Researcher: The target is a glutaredoxin domain-containing protein from Spermatophyta.

Target sequence: MGSMFSSPQFSKEQMEAALTKAKQIVSSNPVVVFSKTYCGYCTRVKKLLSQLGATFKVIELDRESDGDEVQAALLEWTKQRTVPNVFIGGEHVGGCDSVLEKHQQGKLLPMLKDAAAIPNNPAKV

Starting minibinder sequence: SEEERKARIDLFYLLLDQIQYLAYRAEQMEDAEEAAGLIEEAAAKLERLVEILKEAREGDFTLEDYHSVAHDRERLERIVERFSQ

This is the structural model for those sequences.
């Protein structure tokens, strides 16, 4: 079933572990932003989500010991090479342009509310 | 060749990451001379990105990739402006 020979830069075990980790993070959090601390687009996405009052989980891949493996797993999973790599309600949204497009279309806030990433209201609504 | 095309795509994303890191470090510098070396290195890499985009075939890069190059240039220009004042 498994091959003795790995085609990827990382071993099959490393890739499987990284993919499992990424999927667990995504399934366990309303919003996940895979990021790097020095990335300007990552900062822009995080700032927008904060301005909308969203709760979101940030994974700074440049600070994770397995960050390269996780990024490779995300590429295999989502076909996206880059950060920010954003998930809302377990669904892949994409990078900075994708998030901004959803926002401009008036779709981002409903998506965040549906994922329970934004407190609905401490009042009565 | 297809191998050369793939190598240029891989190089693009490597350079993009390095430019972001160099810009970030330059923003942390208090001294213009310390920042200048980082900016010069980042600018040289950015010129290489522009050349890769000029040789790109349909589907090699996304619109966001083109926007990233423009934004990186603006980021470097803002750092230079800060130390010029």
């Amino acid at each position: 079933m498994g091959s003795m020979f790995s085609s990827p830069q990382f071993s099959k075990e490393q890739m499987e572990a990284a993919l499992t980790k990424a999927k667990q993070i995504v399934s366990s959090n309303p919003v996940v932003v895979f990021s790097k601390t020095y990335c300007g687009y990552c900062t822009r996405v995080k700032k927008l989500l904060s301005q909308l009052g969203a709760t979101f989980k940030v994974i700074e891949l440049d600070r994770e010991s397995d960050g390269d493996e996780v990024q490779a797993a995300l590429l295999e999973w989502t076909k996206q090479r880059t950060v920010p790599n954003v998930f809302i309600g377990g669904e892949h949204v994409g990078g900075c342009d994708s998030v901004l497009e959803k926002h401009q279309q008036g779709k981002l806030l409903p998506m965040l509310k549906d994922a329970a990433a934004i407190p609905n209201n401490p009042a009565k609504v | 060749s297809e191998e050369e095309r793939k190598a240029r795509i891989d190089l693009f994303y490597l350079l993009l990451d390095q430019i972001q890191y160099l810009a970030y470090r330059a923003e942390q510098m208090e001294d213009a001379e310390e920042a200048a070396g980082l900016i010069e290195e980042a600018a040289a890499k950015l010129e290489r990105l522009v050349e890769i985009l000029k040789e790109a075939r349909e589907g090699d890069f996304t619109l966001e990739d083109y926007h990233s190059v423009a934004h990186d240039r603006e980021r470097l220009e803002r750092i230079v402006e800060r130390f010029s004042q």

Modeller: Every structure and binding outcome here is a computational prediction, and none comes from an assay.

Researcher: The first trial is H71F, in the binder's third helix. What happens?

Modeller: The mutant is predicted to bind better. His71 rests against the target's Tyr41, while Phe71 also reaches Gly40 and Arg44. A larger, nonpolar ring probably covers this helical surface more fully, helped by glycine's lack of a side chain. H71F joins the parent sequence.

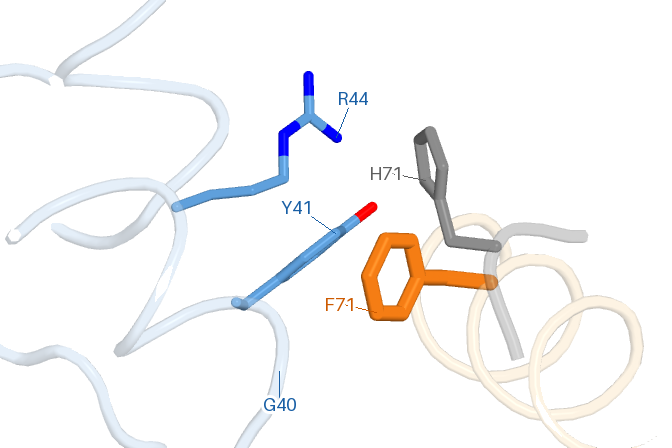
H71F beside the target's Gly40, Tyr41 and Arg44, with the old side chain gray, the new one orange and target residues blue. Dashes in these pictures mark polar contacts in a single prediction; the discussion ignores those that don't recur across predictions.

Researcher: What about Q20E, in the first helix?

Modeller: The predicted effect is strongly negative. Gln20 lies against the target's Tyr38, but with glutamate the complex cannot be placed reliably, so there are no new contacts to interpret. The side chains are similar in shape, which suggests that a negative charge is costly here. Gln20 stays.

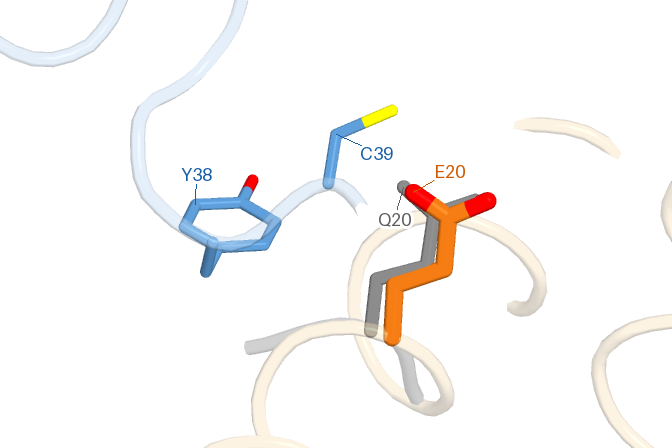
Q20E with the target's Tyr38 and Cys39.

Researcher: And F71M?

Modeller: That design is predicted to bind much worse. Methionine still touches the target's Gly40 and Tyr41 but misses Arg44. It is hydrophobic too, so the flat, rigid shape of phenylalanine may be what matters. Phe71 remains.

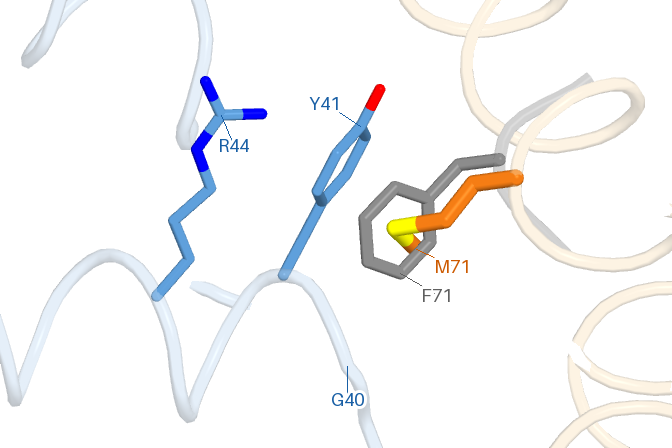
F71M with the target's Gly40, Tyr41 and Arg44.

Researcher: How does E64F, in the third helix, fare?

Modeller: Far worse binding is predicted. Glu64 sits against the target's Gly95 and Asp97 and hydrogen bonds to the backbone of Cys96 and Asp97. Phe64 makes no lasting contact, and the binder's His67 also loses its hydrogen bond to Asp97. The backbone bonds apparently outweigh any repulsion between Glu64 and Asp97, so glutamate is kept.

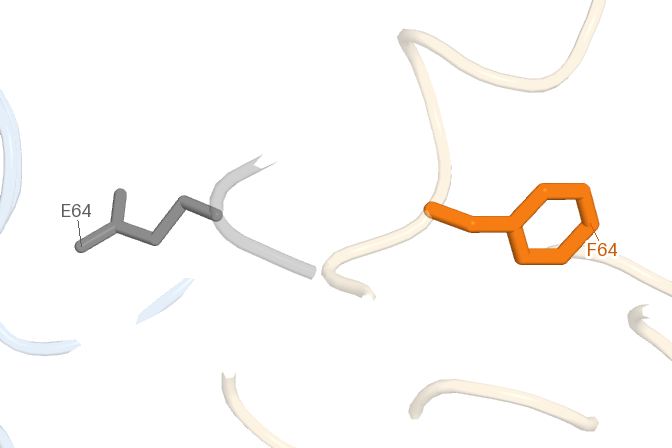
E64F, with the old binder laid onto the new pose and no target residue close enough to draw.

Researcher: What does Y21R do in the first helix?

Modeller: Predicted binding is essentially unchanged. Both side chains lean on the target's Tyr38, and arginine adds a hydrogen bond to it. That bond may merely replace one to water, giving little net gain. The parent sequence keeps Tyr21.

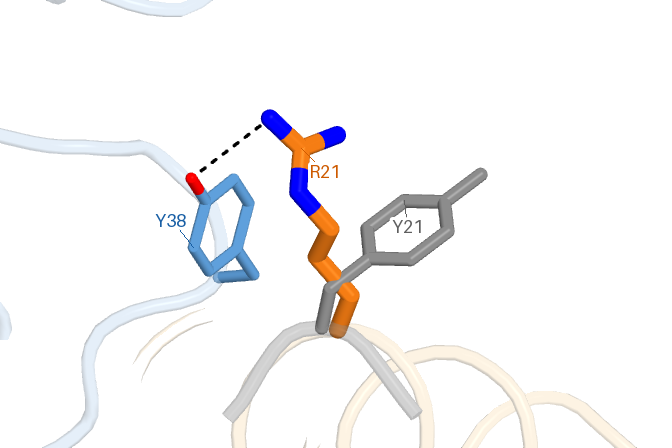
Y21R with the target's Tyr38.

Researcher: Next is S68Q, in the third helix.

Modeller: Here the predicted effect is positive. Ser68 only grazes the target's Tyr41, whereas Gln68 settles against it. The longer side chain probably fills space that serine leaves open, while staying polar enough to face water. The parent sequence now carries H71F and S68Q.

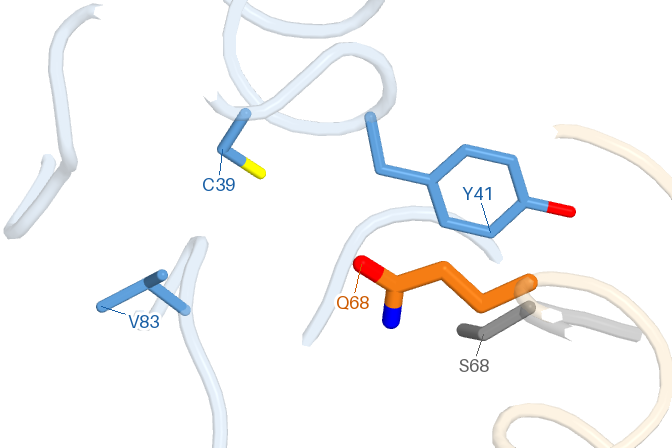
S68Q with the target's Cys39, Tyr41 and Val83.

Researcher: What comes of Y21F?

Modeller: It is predicted to bind about as well as the parent sequence. Phenylalanine keeps the contact with the target's Tyr38, so the hydroxyl of the binder's Tyr21 seems dispensable. The mutation is not carried forward.

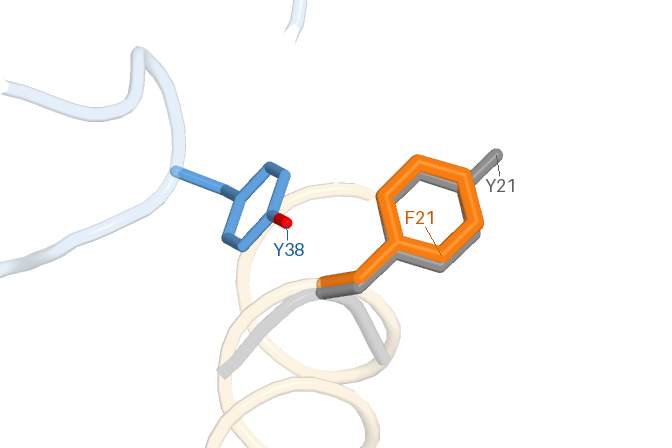
Y21F with the target's Tyr38.

Researcher: And E64R, which reverses a charge?

Modeller: The effect on predicted binding is large and negative. In this parent sequence, Glu64 touches the target's Tyr41, Gly95 and Asp97 and hydrogen bonds to the Cys96 backbone. Arginine might seem a natural partner for Asp97, yet no dependable bound arrangement emerges. Neither its side chain nor phenylalanine's can accept a hydrogen bond from a backbone amide, which may explain both results. Glu64 stays.

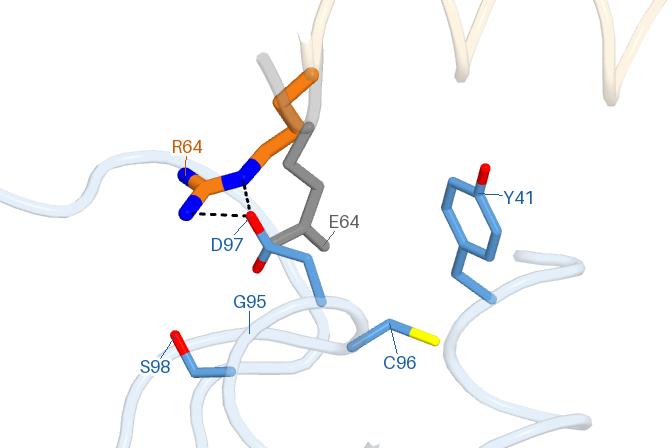
E64R with the target's Tyr41, Gly95, Cys96, Asp97 and Ser98.

Researcher: What happens with Y66K, also in the third helix?

Modeller: The predicted effect is neutral. Neither tyrosine nor lysine engages the target consistently. Nearby, the binder's His67 gains contact with the target's Tyr41, and Gln68 hydrogen bonds to the target's Val83 backbone, but these bring no evident benefit. Tyr66 is retained.

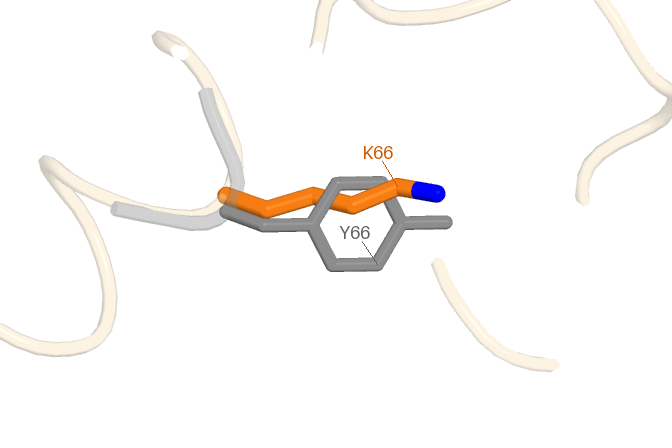
Y66K, with no target residue close enough to draw.

Researcher: How does F71M fare now that the binder has Gln68?

Modeller: Again it is predicted to bind worse, though the drop is smaller. As before, methionine holds the target's Gly40 and Tyr41 and loses Arg44. Gln68 may cushion the change by sharing Tyr41, but the ring is still preferred and stays.

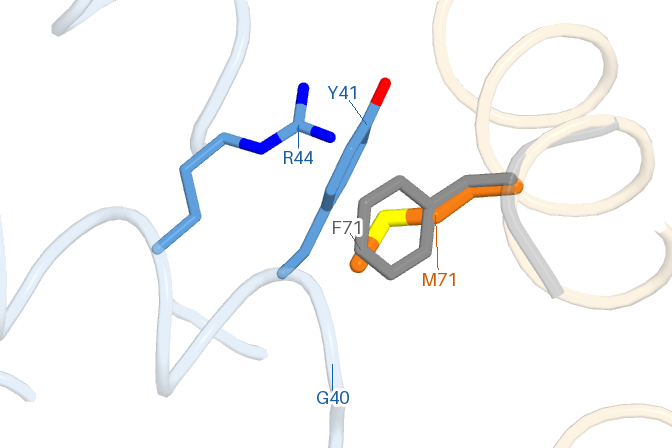
F71M in the Gln68 binder, with the target's Gly40, Tyr41 and Arg44.

Researcher: And F71G?

Modeller: The predicted effect is negative. Glycine gives up the ring's contacts with the target's Gly40, Tyr41 and Arg44, and it may also loosen the binder's helix. The binder's His67 picks up contact with Tyr41, including a backbone hydrogen bond, without making up the loss. Phe71 is kept.

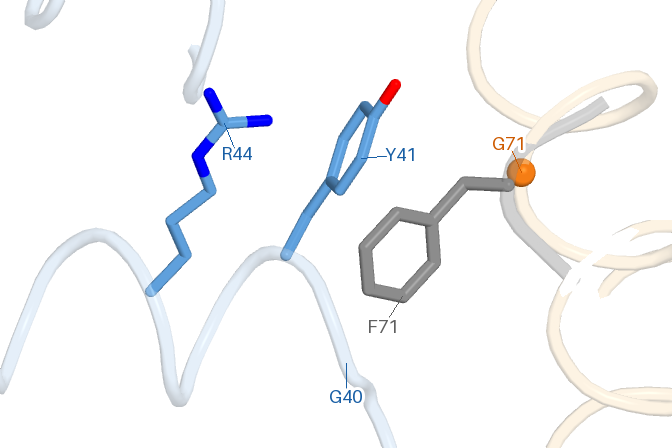
F71G with the target's Gly40, Tyr41 and Arg44.

Researcher: What about Y21K?

Modeller: Binding is predicted to stay much the same. Lysine lies along the target's Tyr38, as tyrosine, arginine and phenylalanine do. A long carbon chain seems to serve as well as a ring here. The parent sequence is unchanged.

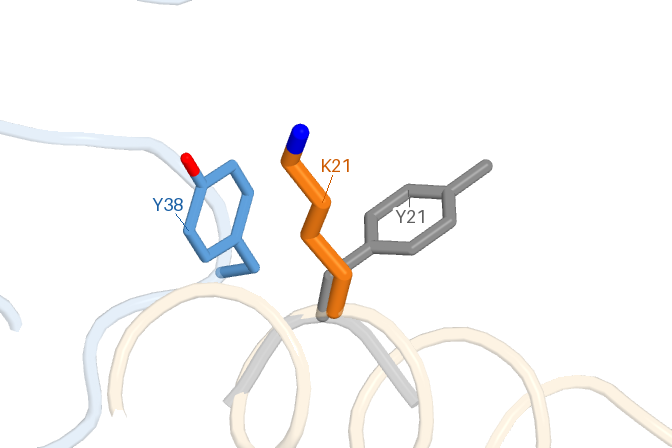
Y21K with the target's Tyr38.

Researcher: What does A43G do in the second helix?

Modeller: It makes no real difference to predicted binding. Neither residue has a persistent target contact. The binder's Glu64 gains contact with the target's Cys96, and His67 with the target's Tyr41, but those shifts have no obvious link to this position. Ala43 stays.

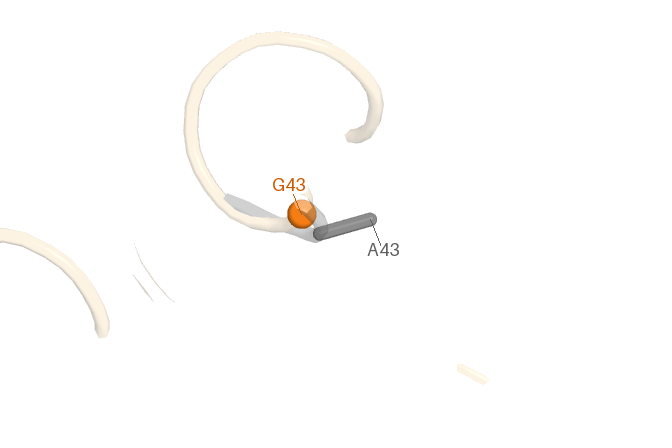
A43G, with no target residue close enough to draw.

Researcher: And H67Q, in the third helix?

Modeller: This mutant is predicted to bind far worse. His67 hydrogen bonds to the target's Asp97, while Gln67 only brushes Asp97 and Tyr41. The binder's Phe71 also slips off the target's Arg44, although Glu64 gains contact with Cys96. Glutamine can donate hydrogen bonds, but histidine's rigid ring probably holds its donor in a better position. His67 remains.

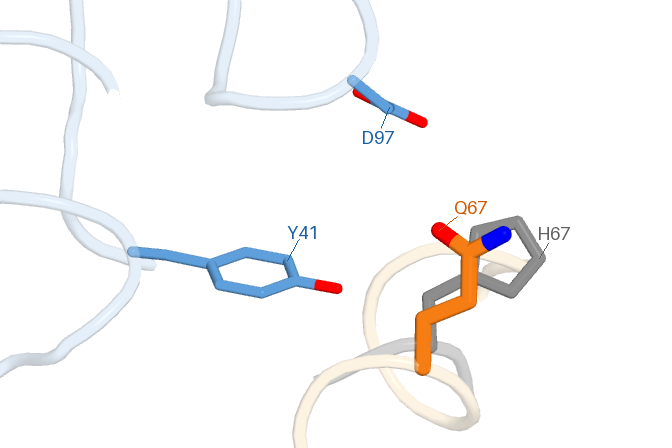
H67Q with the target's Tyr41 and Asp97.

Researcher: How about Q20F?

Modeller: The predicted effect is sharply negative. Phenylalanine keeps glutamine's contact with the target's Tyr38 and adds Cys39, so the contacts alone do not explain the loss. Together with Q20E, this suggests a site that tolerates neither a negative charge nor a bulky ring. Gln20 is retained.

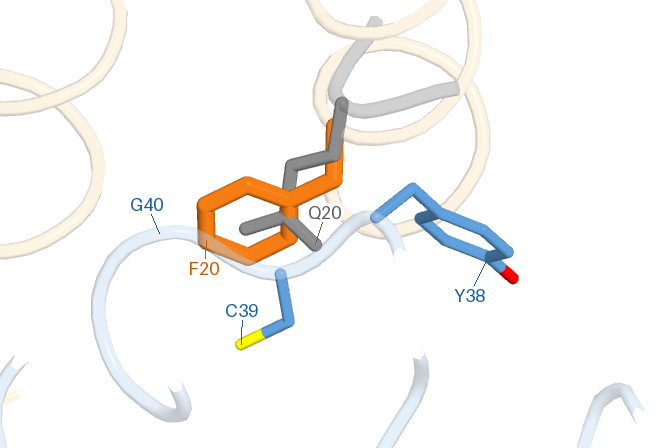
Q20F with the target's Tyr38, Cys39 and Gly40.

Researcher: What follows from Y24F, in the first helix?

Modeller: No appreciable change in binding is predicted. Either ring rests on the target's Tyr38, so the hydroxyl at binder position 24 appears unimportant. The binder's Phe71 loses touch with the target's Arg44, which cautions against treating that contact as the whole reason phenylalanine is favored there. Tyr24 stays.

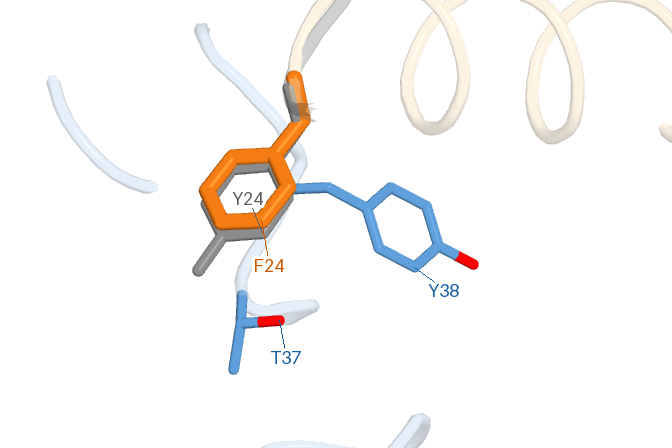
Y24F with the target's Thr37 and Tyr38.

Researcher: And D17Q, in the same helix?

Modeller: The design is predicted to bind worse. Asp17 forms a salt bridge with the target's Lys36, and both touches and hydrogen bonds to Tyr38. Gln17 still touches Tyr38 but loses that hydrogen bond, and the salt bridge becomes an ordinary hydrogen bond. The binder's Phe71 again loses the target's Arg44. A short, charged side chain probably suits Lys36 and Tyr38 better, and Asp17 is kept.

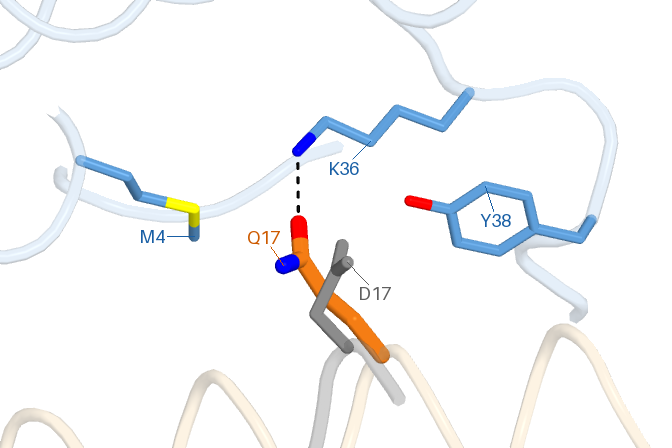
D17Q with the target's Met4, Lys36 and Tyr38.

Researcher: Which design is best overall?

Modeller: The one carrying H71F and S68Q. It is predicted to bind far better than the starting design, with a confidently modelled interface.

Final sequence: SEEERKARIDLFYLLLDQIQYLAYRAEQMEDAEEAAGLIEEAAAKLERLVEILKEAREGDFTLEDYHQVAFDRERLERIVERFSQ

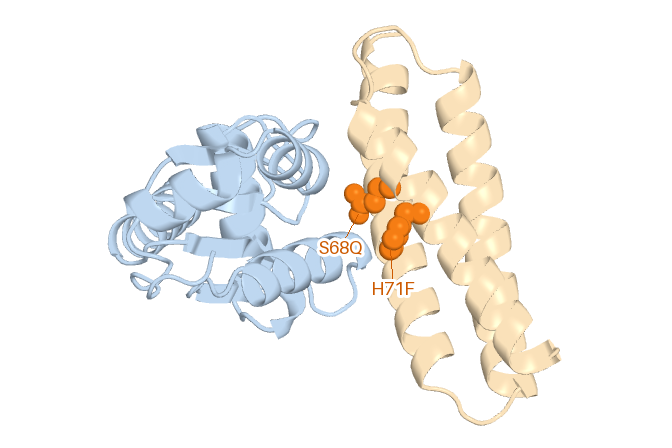
The final complex, with the target pale blue, the binder pale orange and the side chains that differ from the start as orange spheres.

Researcher: What does this target want from a binder?

Modeller: The predictions favor a binder that surrounds the target's Tyr38 and Tyr41 and satisfies the polar groups nearby. Around Tyr41, that means an aromatic ring at binder position 71 and glutamine rather than serine at 68. Glutamate at 64 is favored for bonding to the target's Cys96 backbone, and histidine at 67 for its Asp97.

Around Tyr38, the predictions favor aspartate at binder position 17, which also pairs with the target's Lys36, and neutral glutamine at 20. Position 21 accepts rings or long basic side chains, and 24 takes tyrosine or phenylalanine. The binder's Asp10 forms a salt bridge with the target's Arg81, Tyr13 lies against Arg81 and Thr82, and Arg75 bonds to the Tyr38 backbone, but no trial tests those positions.

The predictions argue against glutamate or phenylalanine at binder position 20, phenylalanine or arginine at 64, glutamine at 17 or 67, and methionine or glycine at 71.